The binder covers a patch of β-strands and loops on a DUF1036 domain-containing protein from Streptomyces.

Target sequence: MLQYLNSCPFMVSVAIMRHTPNCPDGGDWTKEGWWNIPPGGSAIAYDGDLGAVYPWWCDYVMGGGVVWPGSGIYRYLTLRRFRWCEWTSSSDAFQANMYLFNVDGAADQTWNIVP

Starting binder, a 94-residue minibinder: RQAKLMSKETMVEMLYYMLKAALYDIAEERGEELPPEEEERLKELIEEAKEMFKGMSQEELAVVFSALQAAGGRSPEALMATAREFIEAYRAKQ

In silico complex, binder last:
């Protein structure tokens, strides 16, 4: 499971990017949003074995006028609900700096989002 | 990783894209194009909102950002009504 805990006093919104070889609209990743997590809440962004999918994952986390810094993985996202191949965009999309992380073969990863 | 404050410019752009996303959602939910007059009116509202956001302080932008993020997938008019309500309340406390 890929899980996010919101330890902020404000709502946090999460998008993820998961390795999906030969995505129909191009590329090898699927990006998806949003998990909107109220203060003190949690969400499961992927309910499966993370290491069985791929060693590397990406996310984008924002809320309350702040952003959690990315790793220089730039992708276009929409603030609408979406499930897009990695290079898909639209006229309402913005460029997000996504964070790259390794699950190191683990089935589960929990991120505690703190201000 | 530690959170970083969005710049004013970034918050204004994100708020602008929230409104554009709301406009996009109306057309998609209807499954048809909006009447030209309605679409143009909403586009004008969104551009006016962007100019209003540019004139706001960092603190005011954070208030609006949190309020609109919590409001969710509403129409551009409903989002702007929420924005104005929260800004007026915030300013009354200053």
């Amino acid at each position: 499971m890929l899980q996010y805990l919101n330890s902020c006093p404000f709502m946090v919104s999460v998008a993820i990017m998961r390795h999906t070889p030969n995505c129909p609209d191009g590329g090898d990743w699927t990006k998806e949003g949003w998990w909107n997590i109220p203060p003190g809440g949690s969400a499961i962004a992927y309910d499966g074995d993370l290491g069985a999918v791929y060693p590397w994952w990406c996310d984008y986390v924002m809320g309350g006028g702040v952003v959690w810094p990315g790793s220089g993985i730039y992708r276009y996202l929409t603030l609408r609900r979406f499930r897009w191949c990695e290079w898909t965009s639209s006229s309402d999309a913005f460029q997000a700096n996504m964070y790259l992380f390794n699950v190191d073969g683990a089935a589960d990863q929990t991120w505690n989002i703190v201000p | 990783r530690q959170a970083k404050l969005m710049s004013k410019e970034t918050m204004v752009e994100m708020l602008y894209y929230m409104l554009k996303a709301a406009l996009y959602d109306i057309a998609e939910e209807r499954g048809e194009e909006l009447p030209p007059e309605e679409e143009e009116r909403l586009k004008e509202l969104i551009e006016e909102a962007k100019e209003m956001f540019k004139g706001m302080s960092q603190e005011e932008l954070a208030v609006v950002f949190s309020a609109l993020q919590a409001a969710g997938g509403r129409s551009p008019e409903a989002l702007m009504a929420t924005a104005r309500e929260f800004i007026e309340a915030y300013r009354a406390k200053q």

The binder's N-terminal loop runs beside target Gly65 to Pro69, helix 1 lies across target Leu79, Arg80 and Ser91 to Phe94, and helix 3 reaches target Met11 and Ser13. Every structure and binding effect here is computed, and none is measured.

Each mutant is compared with the parent sequence, the best design so far. Mutated residues belong to the binder, and the residues they touch belong to the target.

## Mutant 1: position 70

Glutamate goes in place of Ala70, which grazes target Met11 from helix 3. With this mutation, predicted binding is about the same as for the parent sequence. Glutamate packs against Met11, apparently to little benefit, and is not kept.

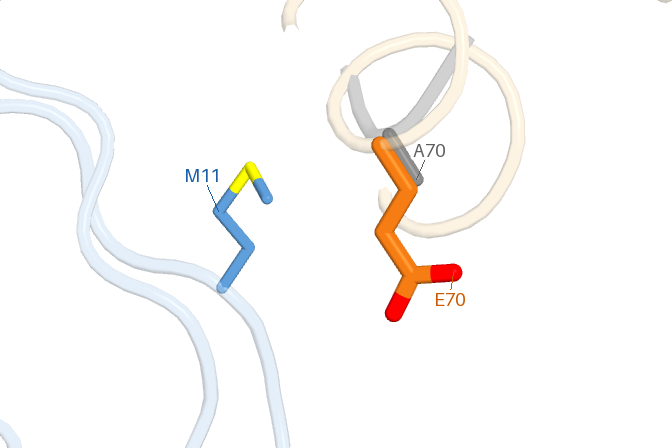
Glutamate in place of Ala70 beside target Met11, with the old side chain gray, the new one orange and the target blue. Throughout, dashed lines are the polar contacts of just the one model drawn; only those that persist from model to model count as bonds in the text.

## Mutant 2: positions 11, 20 and 69

Glycine goes in place of binder Met11, glutamate of Lys20 and valine of Gln69. The methionine skims Gly65, Lys20 hydrogen-bonds to the Ser91 backbone, and Gln69 packs on target Met11 and hydrogen-bonds to Ser13 and the Gly64 backbone. The binder is expected to grip far more loosely. No reliable pose emerges, though valine cannot make glutamine's side-chain hydrogen bonds, and glycine may weaken helix 1.

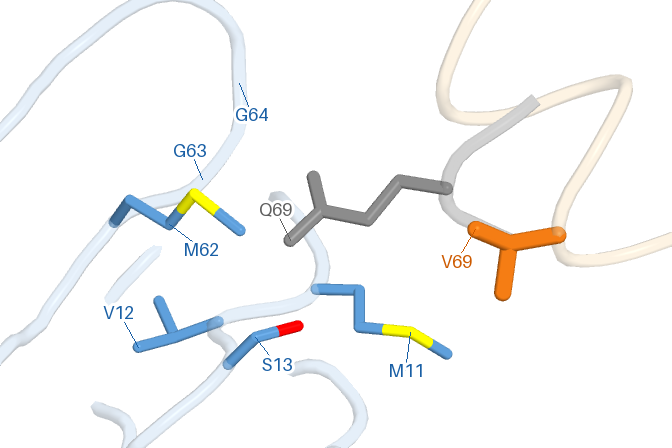
Valine in place of Gln69, laid onto the parent's pose near target Met11, Ser13 and Gly64.

## Mutant 3: positions 2, 11 and 28

Isoleucine goes in place of Gln2, and phenylalanine of both binder Met11 and Glu28. Gln2 brushes Val67 to Pro69, the methionine skims Gly65, and Glu28 forms a salt bridge with Arg80. These mutations produce a predicted loss in binding. Isoleucine stays peripheral and neither ring finds steady contact, so the lost salt bridge is one possible cause.

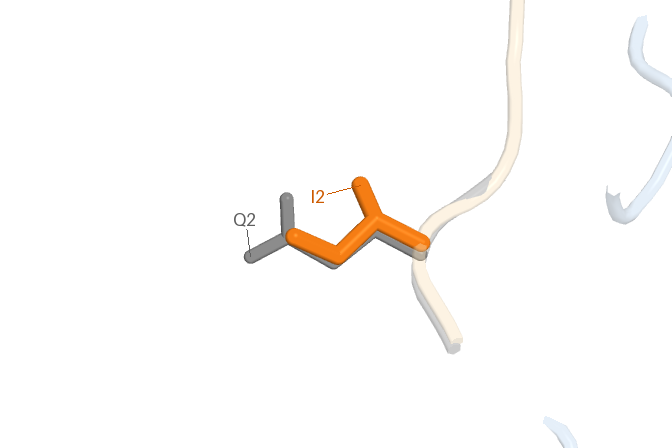
Isoleucine in place of Gln2, with no target residue close enough to draw.

## Mutant 4: positions 3, 28 and 70

Isoleucine goes in place of Ala3, leucine of Glu28 and serine of Ala70. These residues respectively pack on Val66 and Trp68, pair with Arg80 and graze target Met11. The mutant is modelled as a far worse binder. Its pose is uncertain, so crowding at position 3 and the lost charge at 28 are only guesses.

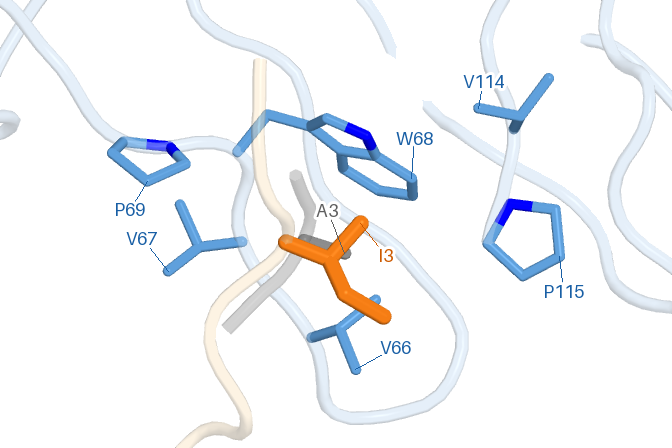
Isoleucine in place of Ala3, near target Val66 and Trp68.

## Mutant 5: positions 28 and 65

Lysine goes in place of Glu28, the partner of Arg80, and histidine of Phe65, which rests on Gly65. With both in place, predicted binding is much weaker. The complex cannot be modelled with confidence, but lysine could repel Arg80, and histidine offers less nonpolar surface.

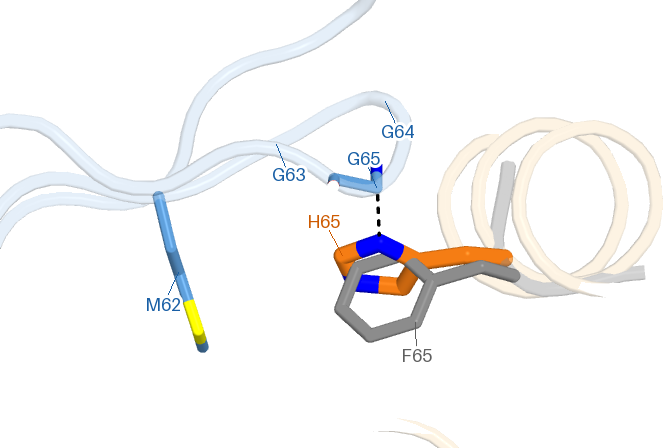
Histidine in place of Phe65, near target Met62 to Gly65.

## Mutant 6: positions 3, 25 and 69

Valine goes in place of Ala3, glycine of Asp25 and phenylalanine of Gln69. Ala3 rests on Val66 and Trp68, Asp25 on Arg80, and Gln69 hydrogen-bonds to Ser13 and Gly64. The binder is expected to hold on more loosely. Valine additionally reaches Pro115, and phenylalanine spreads onto Trp34, Asn36, Met62 and Leu79. That packing may not repay the lost hydrogen bonds and glycine's faint contact with Arg80.

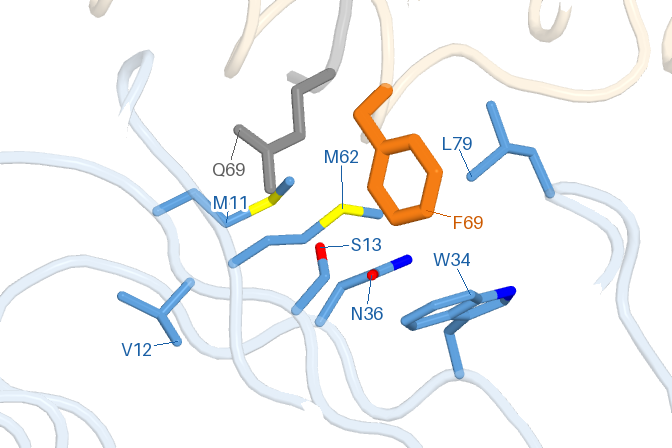
Phenylalanine in place of Gln69, among target Met11, Ser13, Trp34, Asn36, Met62 and Leu79.

## Mutant 7: positions 3, 17 and 66

Leucine goes in place of Ala3, methionine of Tyr17 and glycine of Ser66. Ala3 contacts Val66 and Trp68, Tyr17 lies on Asp92 to Phe94, and Ser66 brushes Gly64. Together these bring a large predicted loss in binding. There is no trustworthy pose, although a bulkier position 3 again accompanies a loss.

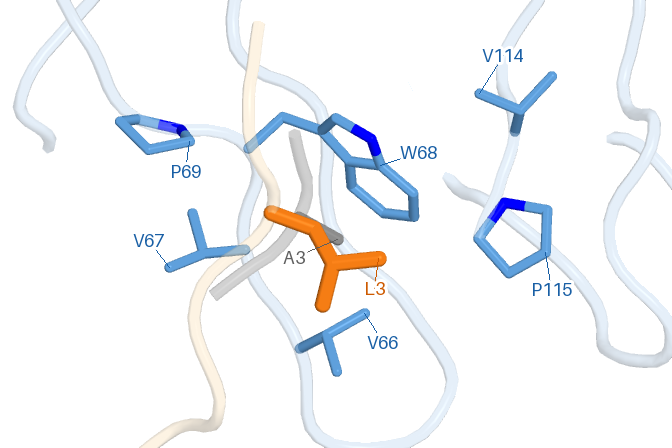
Leucine in place of Ala3, near target Val66 and Trp68.

## Mutant 8: positions 11, 17 and 62

Leucine goes in place of binder Met11, histidine of Tyr17 and isoleucine of Ala62. The methionine skims Gly65, Tyr17 covers Asp92 to Phe94, and Ala62 has no steady contact. The mutant is predicted to be a better binder and becomes the parent sequence.

Histidine still packs on Phe94 and now hydrogen-bonds to the backbone of Asp92 and Ala93, plausibly because its compact ring holds polar atoms near that loop. Isoleucine packs on Gly65, leucine only skims it, and binder Gln69 loses its bond to Gly64. The credit cannot be divided.

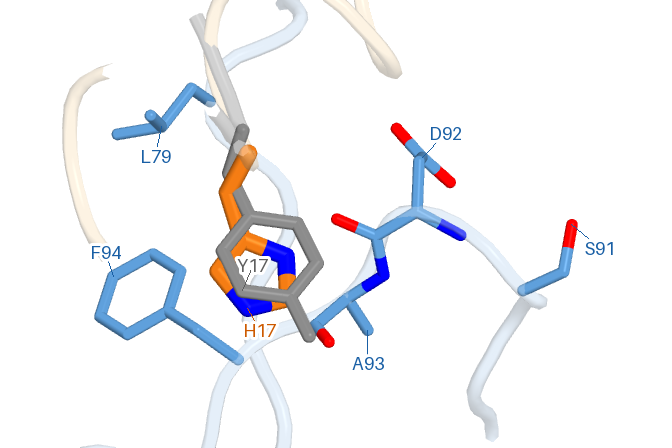
Histidine in place of Tyr17, beside target Asp92, Ala93 and Phe94.

## Mutant 9: positions 2 and 69

Glutamate goes in place of Gln2, which brushes Val67 to Pro69, and aspartate of Gln69, which contacts target Met11 and Ser13. With these in place, computed binding is far weaker. Position 2 keeps its light contacts, while aspartate loses the Ser13 hydrogen bond. A shorter, charged side chain probably suits this uncharged patch poorly.

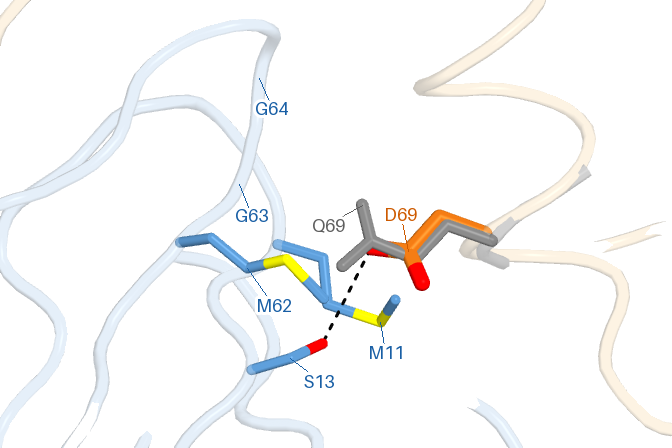
Aspartate in place of Gln69, near target Met11 and Ser13.

## Mutant 10: position 3

Glycine goes in place of Ala3, which packs on Val66 and Trp68. The binder is expected to grip more tightly, and the mutation joins the parent sequence.

Glycine makes backbone hydrogen bonds with Val114 and Pro115, while binder Arg1 gains packing on Trp111 and backbone bonds with Trp68 and Asn112. Some packing is lost, including that of binder Met6 on Met62 and binder Ile62 on Gly65. Lacking a side chain, glycine probably lets the loop settle against the target's C-terminal end, which fits the losses in mutants carrying valine, isoleucine or leucine here.

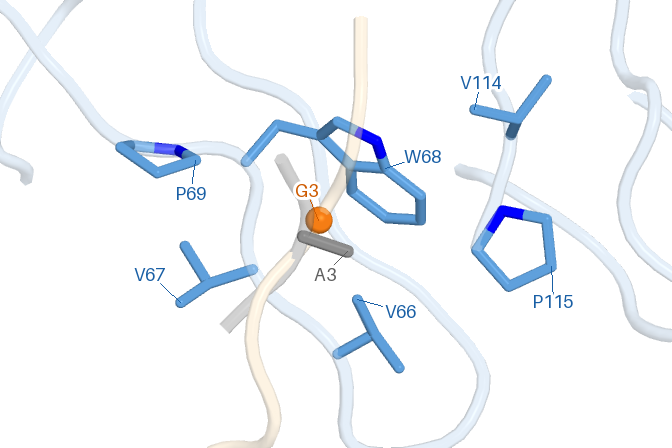
Glycine in place of Ala3, near target Val66, Trp68, Val114 and Pro115.

## Mutant 11: positions 14 and 20

Tryptophan goes in place of Met14, which packs on Met62, Leu79 and Phe94, and arginine of Lys20, which contacts Ser91 and Asp92. The pair produces a large predicted loss in binding. Both keep the old contacts, tryptophan adds Tyr60, and binder Glu28 regains its Arg80 salt bridge, but binder His17 loses its bond to Asp92. The contacts explain little, though tryptophan may be too bulky.

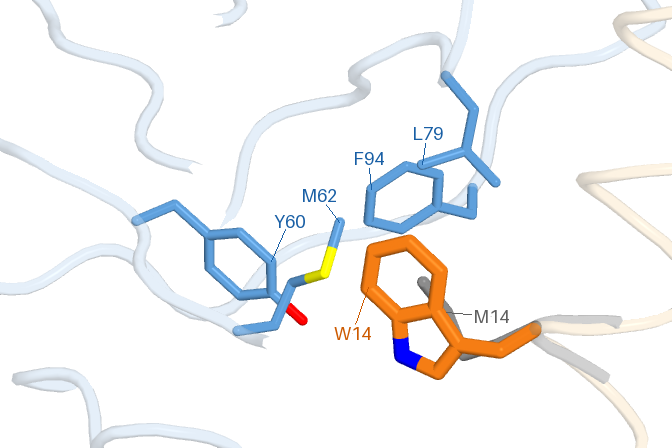
Tryptophan in place of Met14, among target Tyr60, Met62, Leu79 and Phe94.

## Mutant 12: positions 20 and 65

Arginine goes in place of Lys20, which contacts the Ser91 backbone and Asp92, and histidine of Phe65, which covers Gly63 to Gly65. The mutant is modelled as a worse binder. Arginine hydrogen-bonds to Ser91 but leaves Asp92, while histidine packs only on Gly63 and hydrogen-bonds to the Gly65 backbone. Glycines leave the backbone exposed, which may favor phenylalanine's broader nonpolar face.

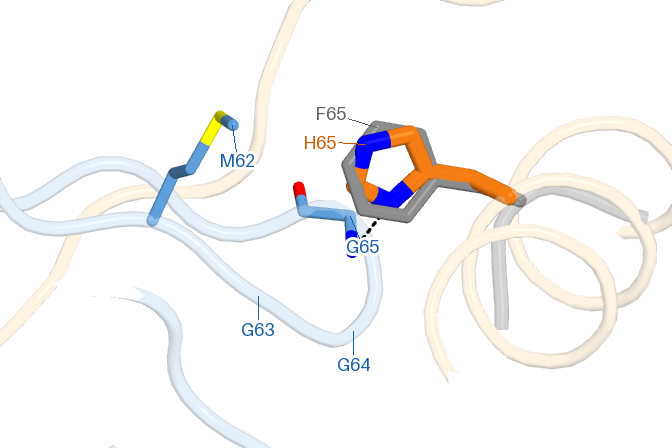
Histidine in place of Phe65, over target Gly63 to Gly65.

## Mutant 13: positions 1, 20 and 62

Glutamate goes in place of both Arg1 and Lys20, and methionine of Ile62. Arg1 forms a salt bridge with Asp59, packs on Tyr99 and Trp111, and makes backbone bonds. Lys20 contacts Ser91 and Asp92, and Ile62 grazes Gly64 and Gly65. With all three in place, predicted binding is much weaker. Glu1 touches only Pro69, Glu20 loses steady contact, and methionine changes little. Repulsion from Asp59 and Asp92 is a likely contributor.

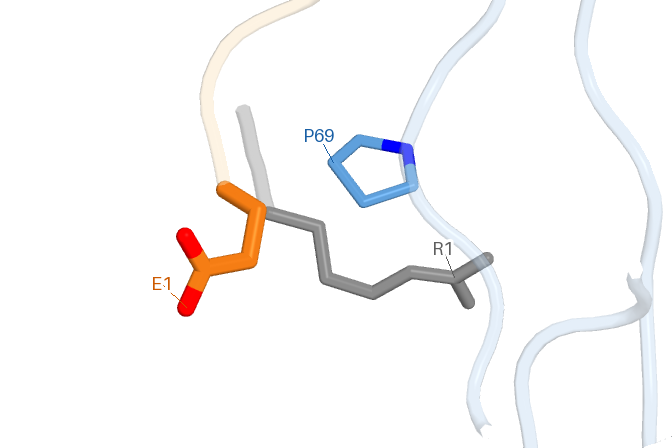
Glutamate in place of Arg1 near target Pro69, with the old binder laid onto the new pose.

## Mutant 14: position 1

Glutamine goes in place of Arg1, whose partners include Asp59, Tyr99 and Trp111. The binder is expected to grip more loosely. Glutamine keeps only the Tyr99 packing, and binder Gly3 loses its bond to Val114. This lone mutation suggests that arginine's charge and reach anchor the loop.

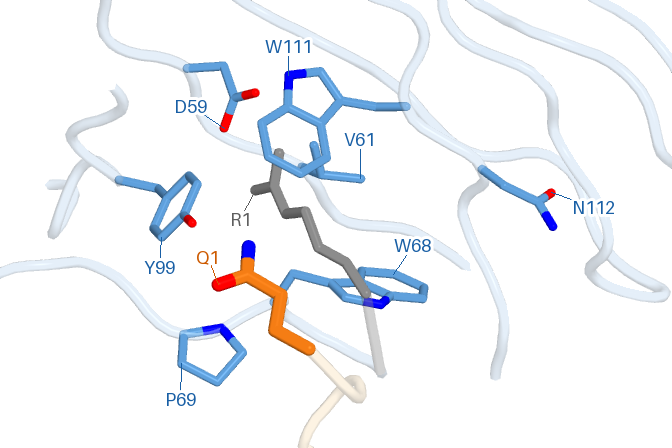
Glutamine in place of Arg1, near target Asp59, Tyr99 and Trp111.

## Mutant 15: positions 5 and 11

Isoleucine goes in place of Leu5, which brushes Gly65 and Val66, and glycine of Leu11, which skims Gly65. They produce a large predicted loss in binding. Isoleucine keeps those light contacts and glycine has no steady ones, while binder Met6 leaves Val67 and binder Phe65 leaves Gly63. Glycine may destabilize helix 1, as suspected in mutant 2.

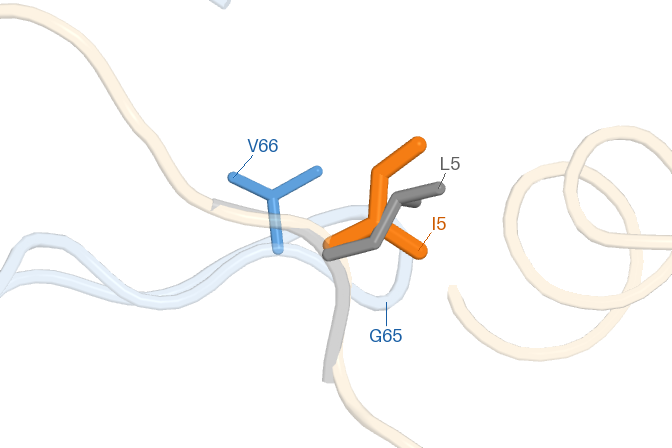
Isoleucine in place of Leu5, beside target Gly65 and Val66.

## Mutant 16: positions 66 and 72

Proline goes in place of Ser66, which brushes Gly64, and methionine of Gly72, which has no steady contact. The mutant is predicted to be a better binder, and both mutations are kept. Proline makes no lasting contact, methionine just reaches Leu79, and binder Gln2 gains a hydrogen bond to the Pro115 backbone. These small changes do not clearly explain the gain.

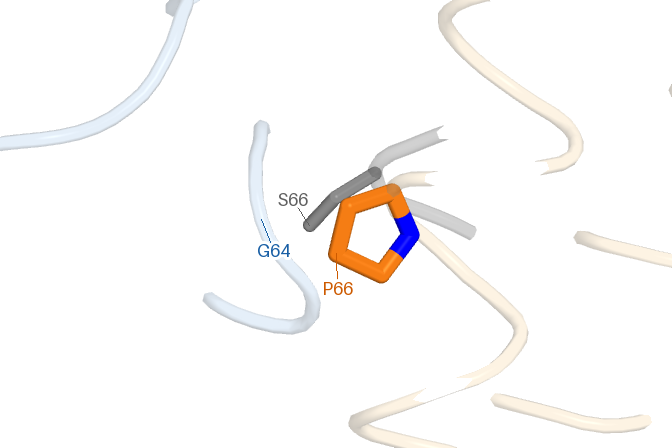
Proline in place of Ser66, near target Gly64.

## What the target wants

Mutant 16 is the best design overall, with a confidently modelled interface and far stronger predicted binding than the start. It carries the new binder residues Gly3, Leu11, His17, Ile62, Pro66 and Met72.

Final sequence: RQGKLMSKETLVEMLYHMLKAALYDIAEERGEELPPEEEERLKELIEEAKEMFKGMSQEELIVVFPALQAAMGRSPEALMATAREFIEAYRAKQ

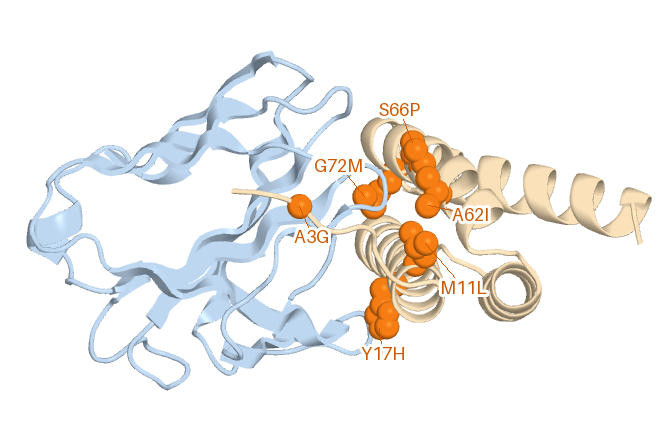
The final complex, with the target pale blue, the binder pale orange and side chains that differ from the start as orange spheres.

The predictions favor a binder loop with arginine at 1, reaching target Asp59, Tyr99 and Trp111, and glycine at 3, bonding to the target's C-terminal backbone. Single mutations support both choices.

The evidence elsewhere comes from combined mutations. On helix 1, it favors methionine at 14 against target Met62, Leu79 and Phe94, histidine at 17 beside target Ala93, and lysine at 20 beside target Ser91 and Asp92. On helix 3, it favors phenylalanine at 65 over the target's glycines and a neutral, hydrogen-bonding glutamine at 69.

The predictions argue against acidic residues at binder positions 1, 20 and 69, bulk at 3 and 14, and glycine at 11. Mutants replacing binder Asp25 or Glu28 near target Arg80 also fare worse, although the final model lacks the Glu28 salt bridge.